The target was a metalloregulator ArsR/SmtB family transcription factor.

Target sequence: MKGDAPPGPSCCPAPNTAQDLRPVEGREADEELAALAKAIAHPARVQILRILARKTSCICGDIVDELPLAQSTVSQHLKILKEAGLVRGEVDGPRVCYCIEPAALRRLKALVGGL

Starting nanobody, numbered sequentially along the chain: QVQLVESGGGSVQAGGSLRLSCAASGNTFFLRMMGWFRQAPGKEREGVAALSTGSGSTYYADSVKGRFTVSLDNAKNTVYLQMNSLKPEDTALYYCAALEYANPDYWGSPEKYRYWGQGTQVTVSA

Modelled complex:
């Protein structure tokens, strides 16, 4: 059974599956929504999120090849997404691996839905 | 609920070092910023250091830069404040605080933080 495999490589850890029951209205929710919205307010960052959401595993070093941008620019966008919690990243020797954070996307959808 | 518990406070002589710990428990997966604040008698609570849990970015008050280091152990959900070269003016009650979103421009603004610990006393004698 595939579910009994040993722990995988030290890419991104498994996403948190805990239910998020926090309110979607109120001052704290509004500030959280604003921070998340600011983080996605760039077409390149939306593209990065779509690329990561289509992959079921982490991506190390390959995401630059899928964007018409310099590596330093892609790294800046990834840092913004990591700051907001939409993307997780881990240094793996000479490279950095990136994975989407599905709980943060669900939270953003819930916050928008509460408008 | 999120609970924050500080430890590691105490008394030291000037020039000494202390390491504060802040263990976060409960539903901590949504925390995006954790920070340290301090309040000396008769003074307002002020930001000391903070860390973004997502990007690892760190922020420091000018008065502690080069002497204090904030760090995070993700596996333990624990934030540390390493305090070196302590001075008598560092004497204060130190609080751990946490926030549900990253807010670099207001990392040191106590009114932005939702979750707070009970505080741990640091006393630095001349």
């Amino acid at each position: 059974m595939k579910g009994d495999a040993p722990p995988g490589p030290s890419c991104c850890p498994a996403p948190n599956t805990a239910q998020d029951l926090r309110p979607v209205e109120g001052r704290e929710a509004d500030e959280e929504l604003a921070a998340l919205a600011k983080a996605i307010a760039h077409p390149a960052r939306v593209q990065i999120l779509r690329i990561l959401a289509r992959k079921t595993s982490c991506i190390c070093g390959d995401i630059v090849d899928e964007l018409p941008l310099a590596q330093s620019t892609v790294s800046q966008h990834l840092k913004i997404l990591k700051e907001a919690g939409l993307v997780r990243g881990e240094v793996d020797g000479p490279r950095v691996c990136y994975c989407i954070e599905p709980a943060a996307l669900r939270r953003l959808k819930a916050l928008v839905g509460g408008l | 609920q999120v609970q924050l518990v500080e430890s590691g406070g105490g008394s030291v002589q000037a020039g000494g070092s202390l390491r504060l710990s802040c263990a976060a428990s409960g539903n901590t997966f949504f925390l995006r910023m954790m920070g340290w604040f301090r309040q000396a008698p008769g003074k307002e609570r002020e930001g000391v250091a903070a860390l973004s849990t997502g990007s690892g970015s760190t922020y420091y008050a000018d008065s502690v830069k080069g002497r204090f280091t904030v760090s995070l152990d993700n596996a333990k959900n624990t934030v540390y404040l390493q305090m070196n070269s302590l001075k008598p003016e560092d004497t204060a009650l130190y609080y751990c605080a946490a926030l549900e979103y990253a807010n670099p421009d207001y990392w040191g603004s106590p009114e932005k933080y939702r979750y707070w610990g009970q505080g741990t006393q640091v006393t630095v004698s001349a």

All structures and outcomes here are model-based predictions, and none has been tested experimentally.

## Variant 1: F29Y/S52T/R114N

Once F29Y/S52T/R114N was in place, the binder was predicted to bind more tightly than the starting design, which had no reliable pose. In CDR1, Tyr29 lay against target Asn16 and Ala103 and hydrogen-bonded to Asp20. In CDR2, Thr52 packed against target Glu83 and hydrogen-bonded to it, while Asn114 in CDR3 grazed target Glu28. No substitution could be credited alone, and all three entered the running best.

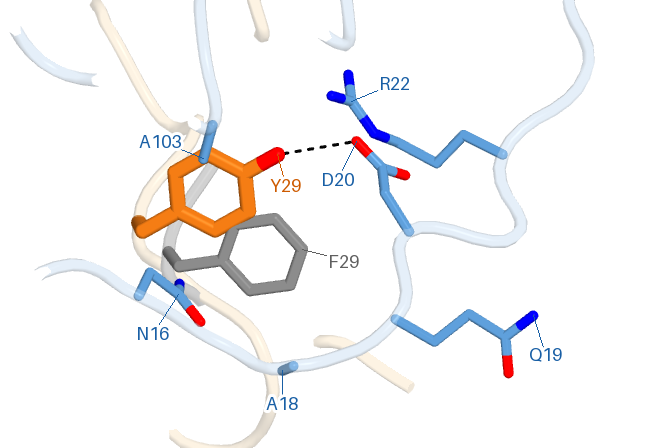
F29Y near target Asn16, Asp20 and Ala103, with the old side chain in gray, the new one in orange and target residues in blue. Dashes in these pictures mark polar contacts in a single prediction; the description keeps to bonds found in a majority of the models.

## Variant 2: E100W

Think of E100W as a predicted upgrade to binding. Glu100 in CDR3 had formed a salt bridge with target Arg22 but sat close to the like-charged Glu32. Trp100 instead spread across target Arg22, Pro23, Glu28 and Glu32. Broad packing and relief from repulsion probably outweighed the lost salt bridge, and the substitution was kept.

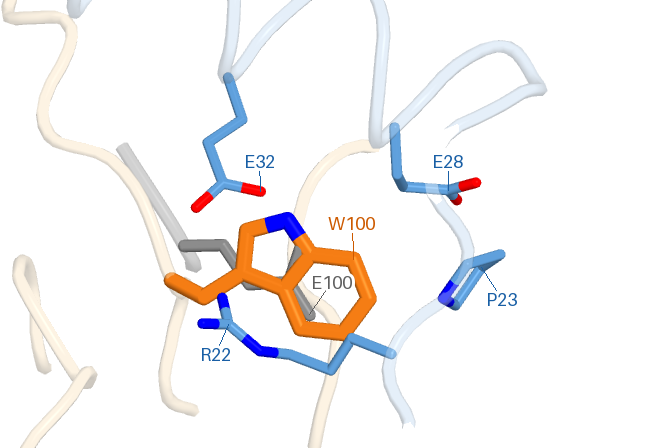
E100W with target Arg22, Pro23, Glu28 and Glu32.

## Variant 3: G54D

Consider G54D. Relative to the running best, predicted affinity fell sharply. Gly54 in CDR2 had only brushed target Lys82 and Glu83, yet aspartate there left no dependable pose. Repulsion from Glu83, crowding or a backbone shape that needed glycine could each have been responsible. Gly54 stayed.

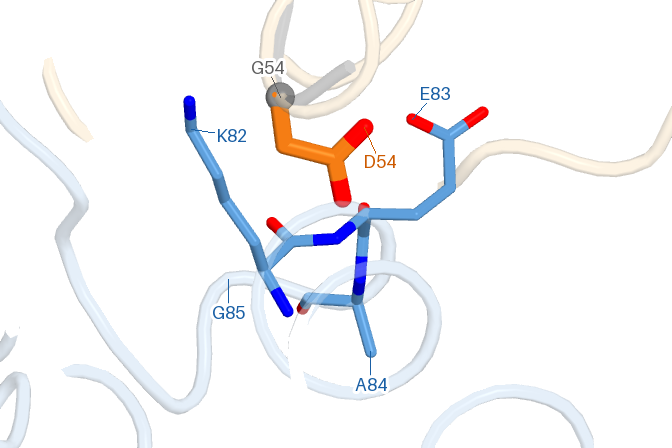
G54D laid onto the earlier pose, beside target Lys82 and Glu83.

## Variant 4: G54N

With G54N introduced, the binder was expected to bind far more loosely. The light contact with target Lys82 and Glu83 again gave way to an uncertain pose, and the substitution was dropped. Since asparagine is neutral, side-chain bulk or lost backbone freedom fitted both results better than charge did.

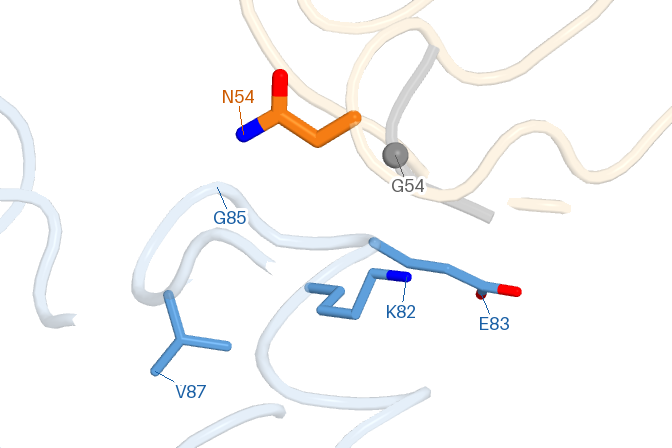
G54N with target Lys82, Glu83, Gly85 and Val87.

## Variant 5: F30L/T52F

F30L/T52F amounted to a large downgrade in predicted binding. Binder Phe30 had rested on target Arg22, and binder Thr52 had hydrogen-bonded to target Glu83; the variant could not be placed reliably. Leucine removed a ring suited to lying against arginine, while phenylalanine replaced a small hydrogen-bond donor with bulk. Either could have done the damage, and neither was kept.

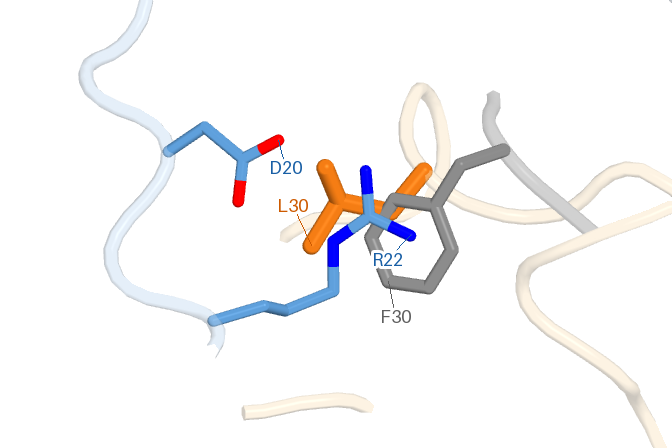
F30L with target Asp20 and Arg22.

## Variant 6: S55D

Consider S55D, which left computed affinity far below that of the running best. Ser55 in CDR2 had packed against target Lys79 and bonded to Glu83 through both backbone and side chain. Asp55 yielded no credible pose, plausibly because repulsion from Glu83 outweighed any attraction to Lys79. It was discarded.

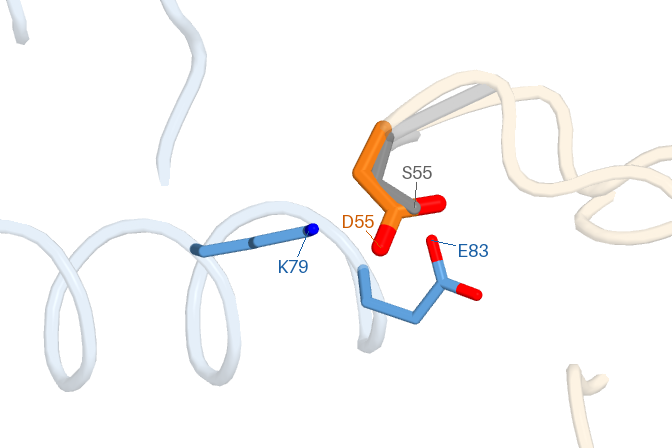
S55D laid onto the earlier pose, beside target Lys79 and Glu83.

## Variant 7: Y101V

Once Y101V was made, the binder was modelled as binding more tightly. Tyr101 in CDR3 had lain against target Glu31 and Glu32, whereas Val101 met Glu32 and Ala35. A compact nonpolar side chain may have fitted this helical surface better. Binder Tyr29 and Phe30 also gained packing against target Asp20, and the variant became the running best.

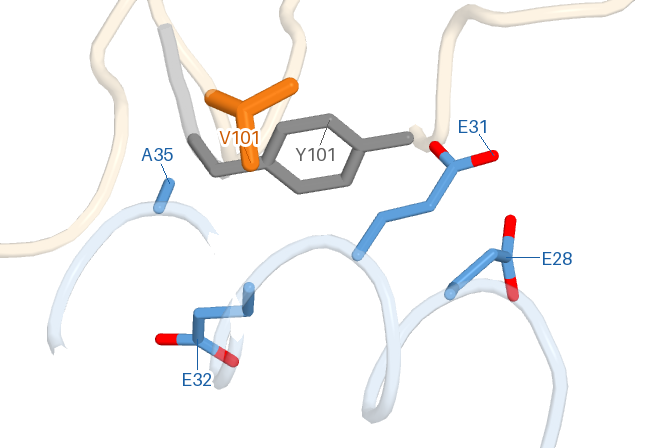
Y101V with target Glu31, Glu32 and Ala35.

## Variant 8: N114D

Think of N114D as a steep downgrade to predicted binding. Binder Asn114 had by then formed a hydrogen bond to target Glu28, and with aspartate no trustworthy pose remained. The two side chains are similar in shape, so the likely cause was exchanging a donor for a negative charge beside a carboxylate. Asn114 was retained.

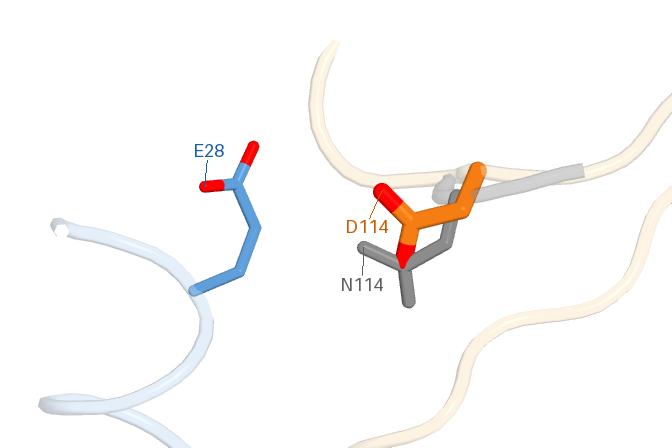
N114D with target Glu28.

## Variant 9: N27Y/S55V

Consider N27Y/S55V. Predicted affinity was neither clearly raised nor lowered. Asn27 in CDR1 had hydrogen-bonded to the target backbone at Ala18 and Gln19, while Tyr27 packed against those residues and Asp20. Binder Val55 lost the side-chain bond to target Glu83, kept the backbone one and added contact with Lys82. Binder Tyr29 and Phe30 stopped packing against target Asp20. Gains and losses may have cancelled, and the running best stood.

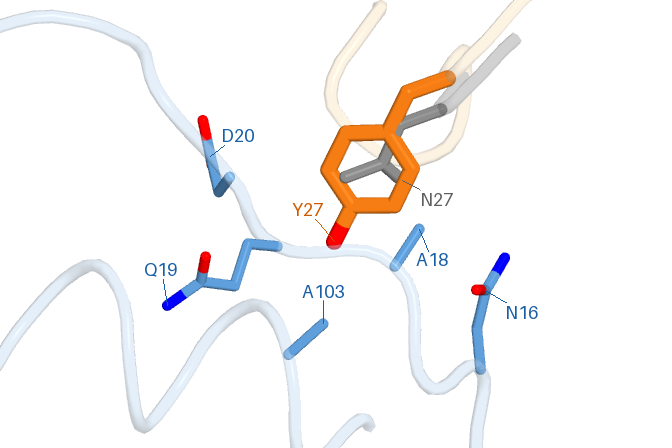
N27Y with target Ala18, Gln19 and Asp20.

## Variant 10: Y106N

With Y106N in place, the binder was predicted to bind more loosely. Tyr106 in CDR3 had leaned on target Glu31 and hydrogen-bonded to it. Asn106 made no lasting contact, presumably because it was too short, and binder Phe30 lost its packing against target Asp20. Tyr106 stayed.

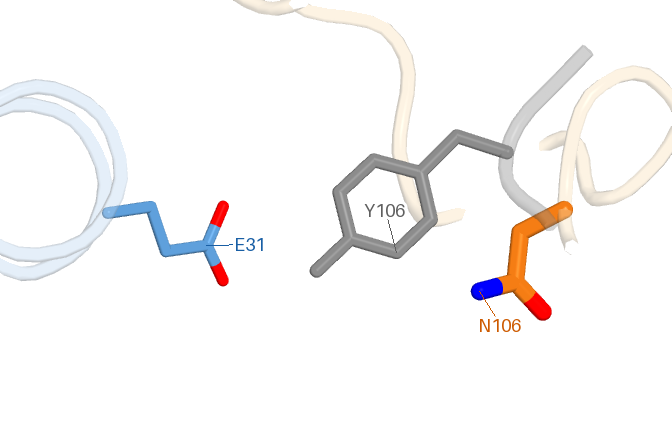
Y106N with target Glu31.

## Variant 11: Y29F/S55P/V101M

Y29F/S55P/V101M came out as a major downgrade in modelled binding, with no reliable pose. Binder Tyr29 had hydrogen-bonded to target Asp20, Arg22 and the Ala103 backbone, and phenylalanine lacks its hydroxyl. Proline removed the backbone NH with which binder Ser55 probably engaged target Glu83. Methionine lengthened the side chain that had fitted against target Glu32 and Ala35. These effects could not be separated, and all three substitutions were dropped.

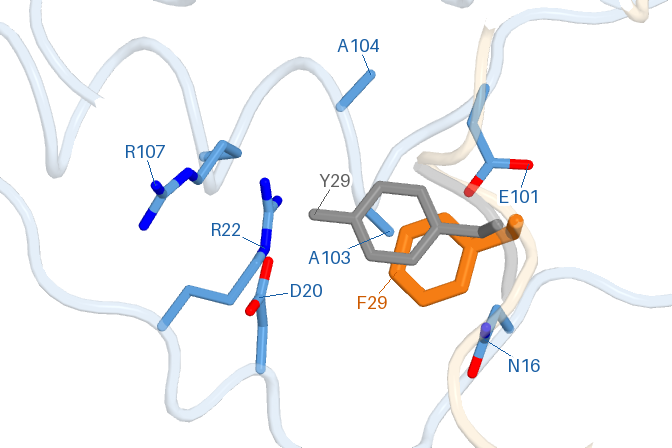
Y29F laid onto the earlier pose, near target Asn16, Asp20, Arg22 and Ala103.

## Variant 12: F30D

Take F30D. Against the running best, expected affinity was greatly lowered. Binder Phe30 had covered target Asp20 and Arg22, but the aspartate variant found no convincing placement. Any pairing with Arg22 apparently could not offset losing the ring and bringing a like charge toward Asp20. Phe30 was kept.

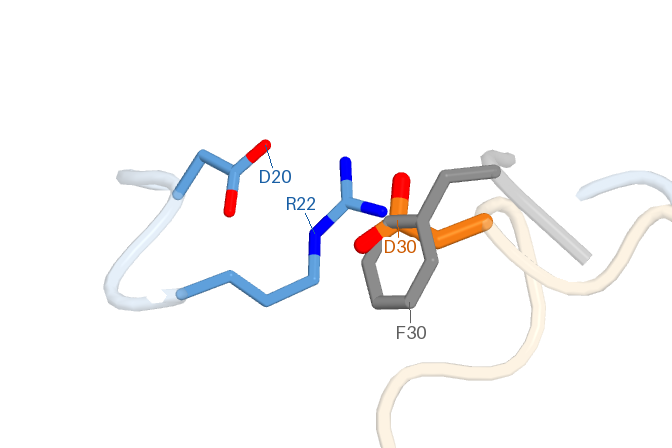
F30D with target Asp20 and Arg22.

## Variant 13: Y115Q

Once Y115Q was introduced, the binder was predicted to bind about as before. Tyr115 in CDR3 had only skimmed target Arg22, and Gln115 made no persistent contact, suggesting a peripheral position. Binder Val101 gained contact with target Glu31, while binder Lys112 lost its salt bridge to that residue and binder Phe30 its packing against target Asp20. The substitution was not carried forward.

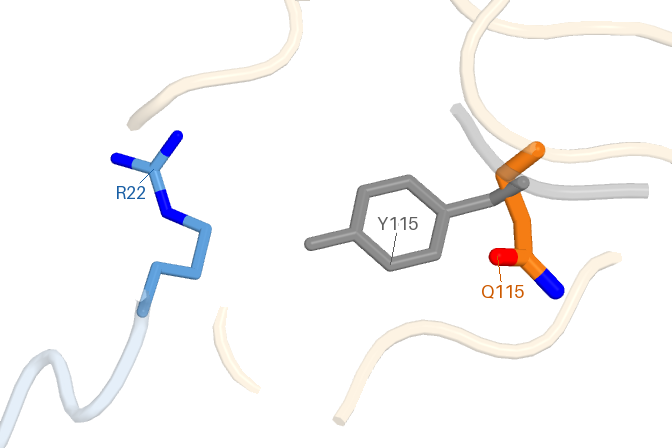
Y115Q with target Arg22.

## Variant 14: S55A/L99A

Think of S55A/L99A as an upgrade to computed binding. Binder Ala55 gave up the hydroxyl bond to target Glu83 but kept the backbone bond and packed against both Lys79 and Glu83. Binder Ser57 gained a hydrogen bond to that same glutamate. Position 99 in CDR3 had no stable target contact before or after, so any effect there was probably indirect.

Elsewhere, binder Trp100 regained packing against target Pro23, while binder Tyr29 and Phe30 lost their contacts with target Asp20. These mixed changes did not clearly explain the gain or assign it to one substitution. Both joined the running best.

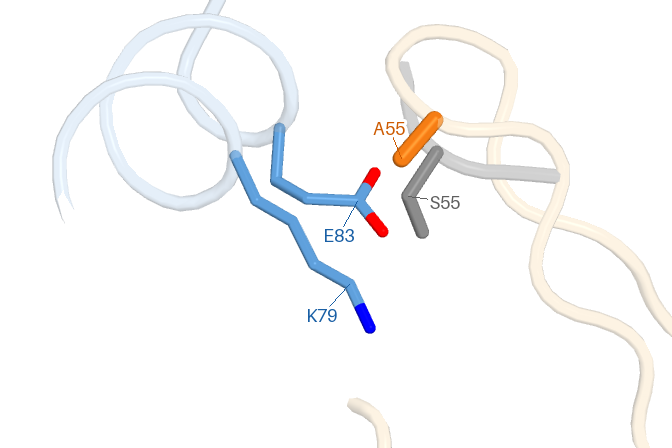
S55A with target Lys79 and Glu83.

## Variant 15: G54S

Consider G54S. Relative to the running best, predicted affinity dropped steeply. Where glycine had made only glancing contact, binder Ser54 hydrogen-bonded to the backbone of target Lys82, and binder Tyr29 recovered its bond to target Asp20. However, binder Ala55 lost contact with target Lys79, and binder Ser57 lost its bond to target Glu83. Even a small side chain seemed to disturb the fit of CDR2, so Gly54 remained.

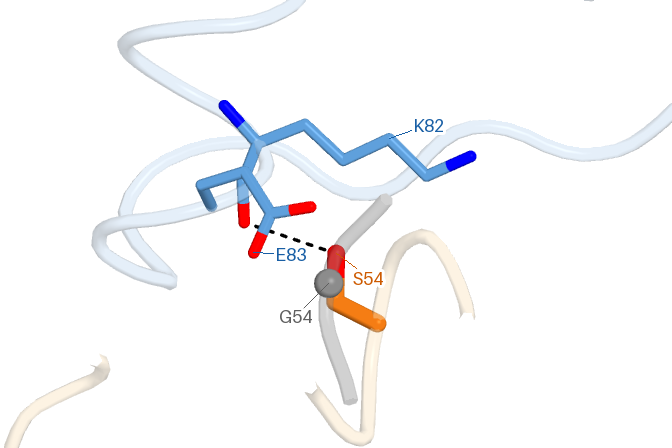
G54S with target Lys82 and Glu83.

## Variant 16: W100G

With W100G made, the binder was expected to bind more loosely. Glycine replaced none of the tryptophan's packing against target Arg22, Pro23, Glu28 and Glu32, which probably explained the decline. Binder Asn114 gained packing against target Glu28, but binder Asn27 and Lys112 lost their respective links to target Gln19 and Glu31. Trp100 was retained.

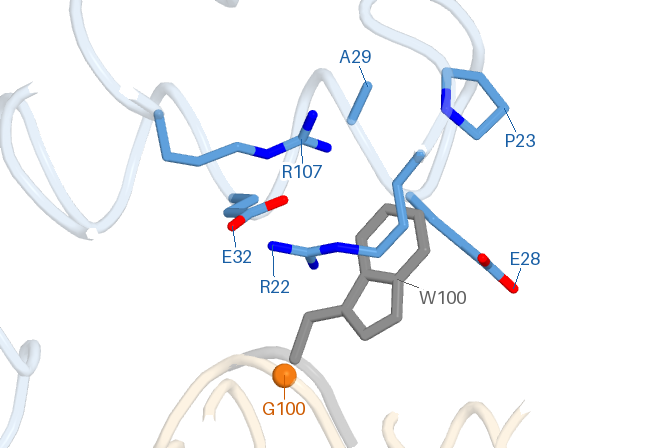
W100G with target Arg22, Pro23, Glu28 and Glu32.

## The final design and the target's preferences

The best design overall was variant 14, carrying F29Y/S52T/S55A/L99A/E100W/Y101V/R114N. It was predicted to bind far better than the start, with moderate confidence in its interface.

Final sequence: QVQLVESGGGSVQAGGSLRLSCAASGNTYFLRMMGWFRQAPGKEREGVAALTTGAGSTYYADSVKGRFTVSLDNAKNTVYLQMNSLKPEDTALYYCAAAWVANPDYWGSPEKYNYWGQGTQVTVSA

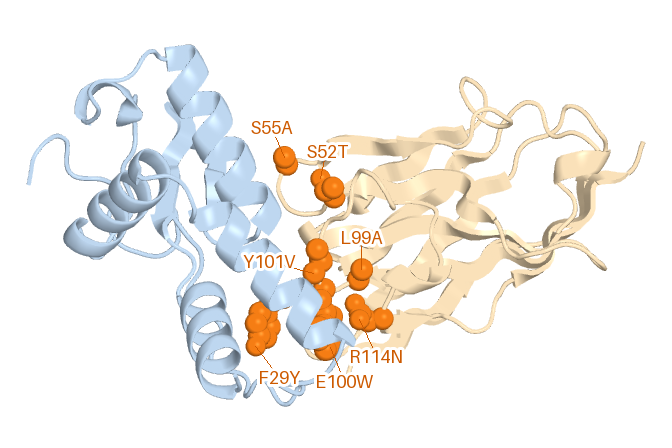
The final complex, with the target in pale blue, the binder in pale orange and side chains that differ from the start as orange spheres.

Around the target's acidic helix, the predictions favored a broad aromatic at binder position 100, spanning target Arg22 and Glu32, and a compact nonpolar residue at binder 101. They preferred a neutral donor at binder 114 for target Glu28. Binder Lys112 paired with target Glu31, and tyrosine was preferred to asparagine at binder 106, although it was not among the final contacts.

Around target Glu83, they favored glycine at binder 54 and a small, uncharged residue at 55, with Thr52 and Ser57 supplying hydrogen bonds. Binder Arg32, never varied, engaged the target's Ala84 backbone and Gly85.

In CDR1, the favored design placed Tyr29 against target Asn16 and Ala103, Phe30 against target Arg22, and Asn27 against the target's Gln19 backbone. Of these binder positions, only 30 was tested alone.

The predictions argued against any side chain at binder 54, aspartate at 30, 55 or 114 beside the target's carboxylates, and stripping the rings from 100 or 106.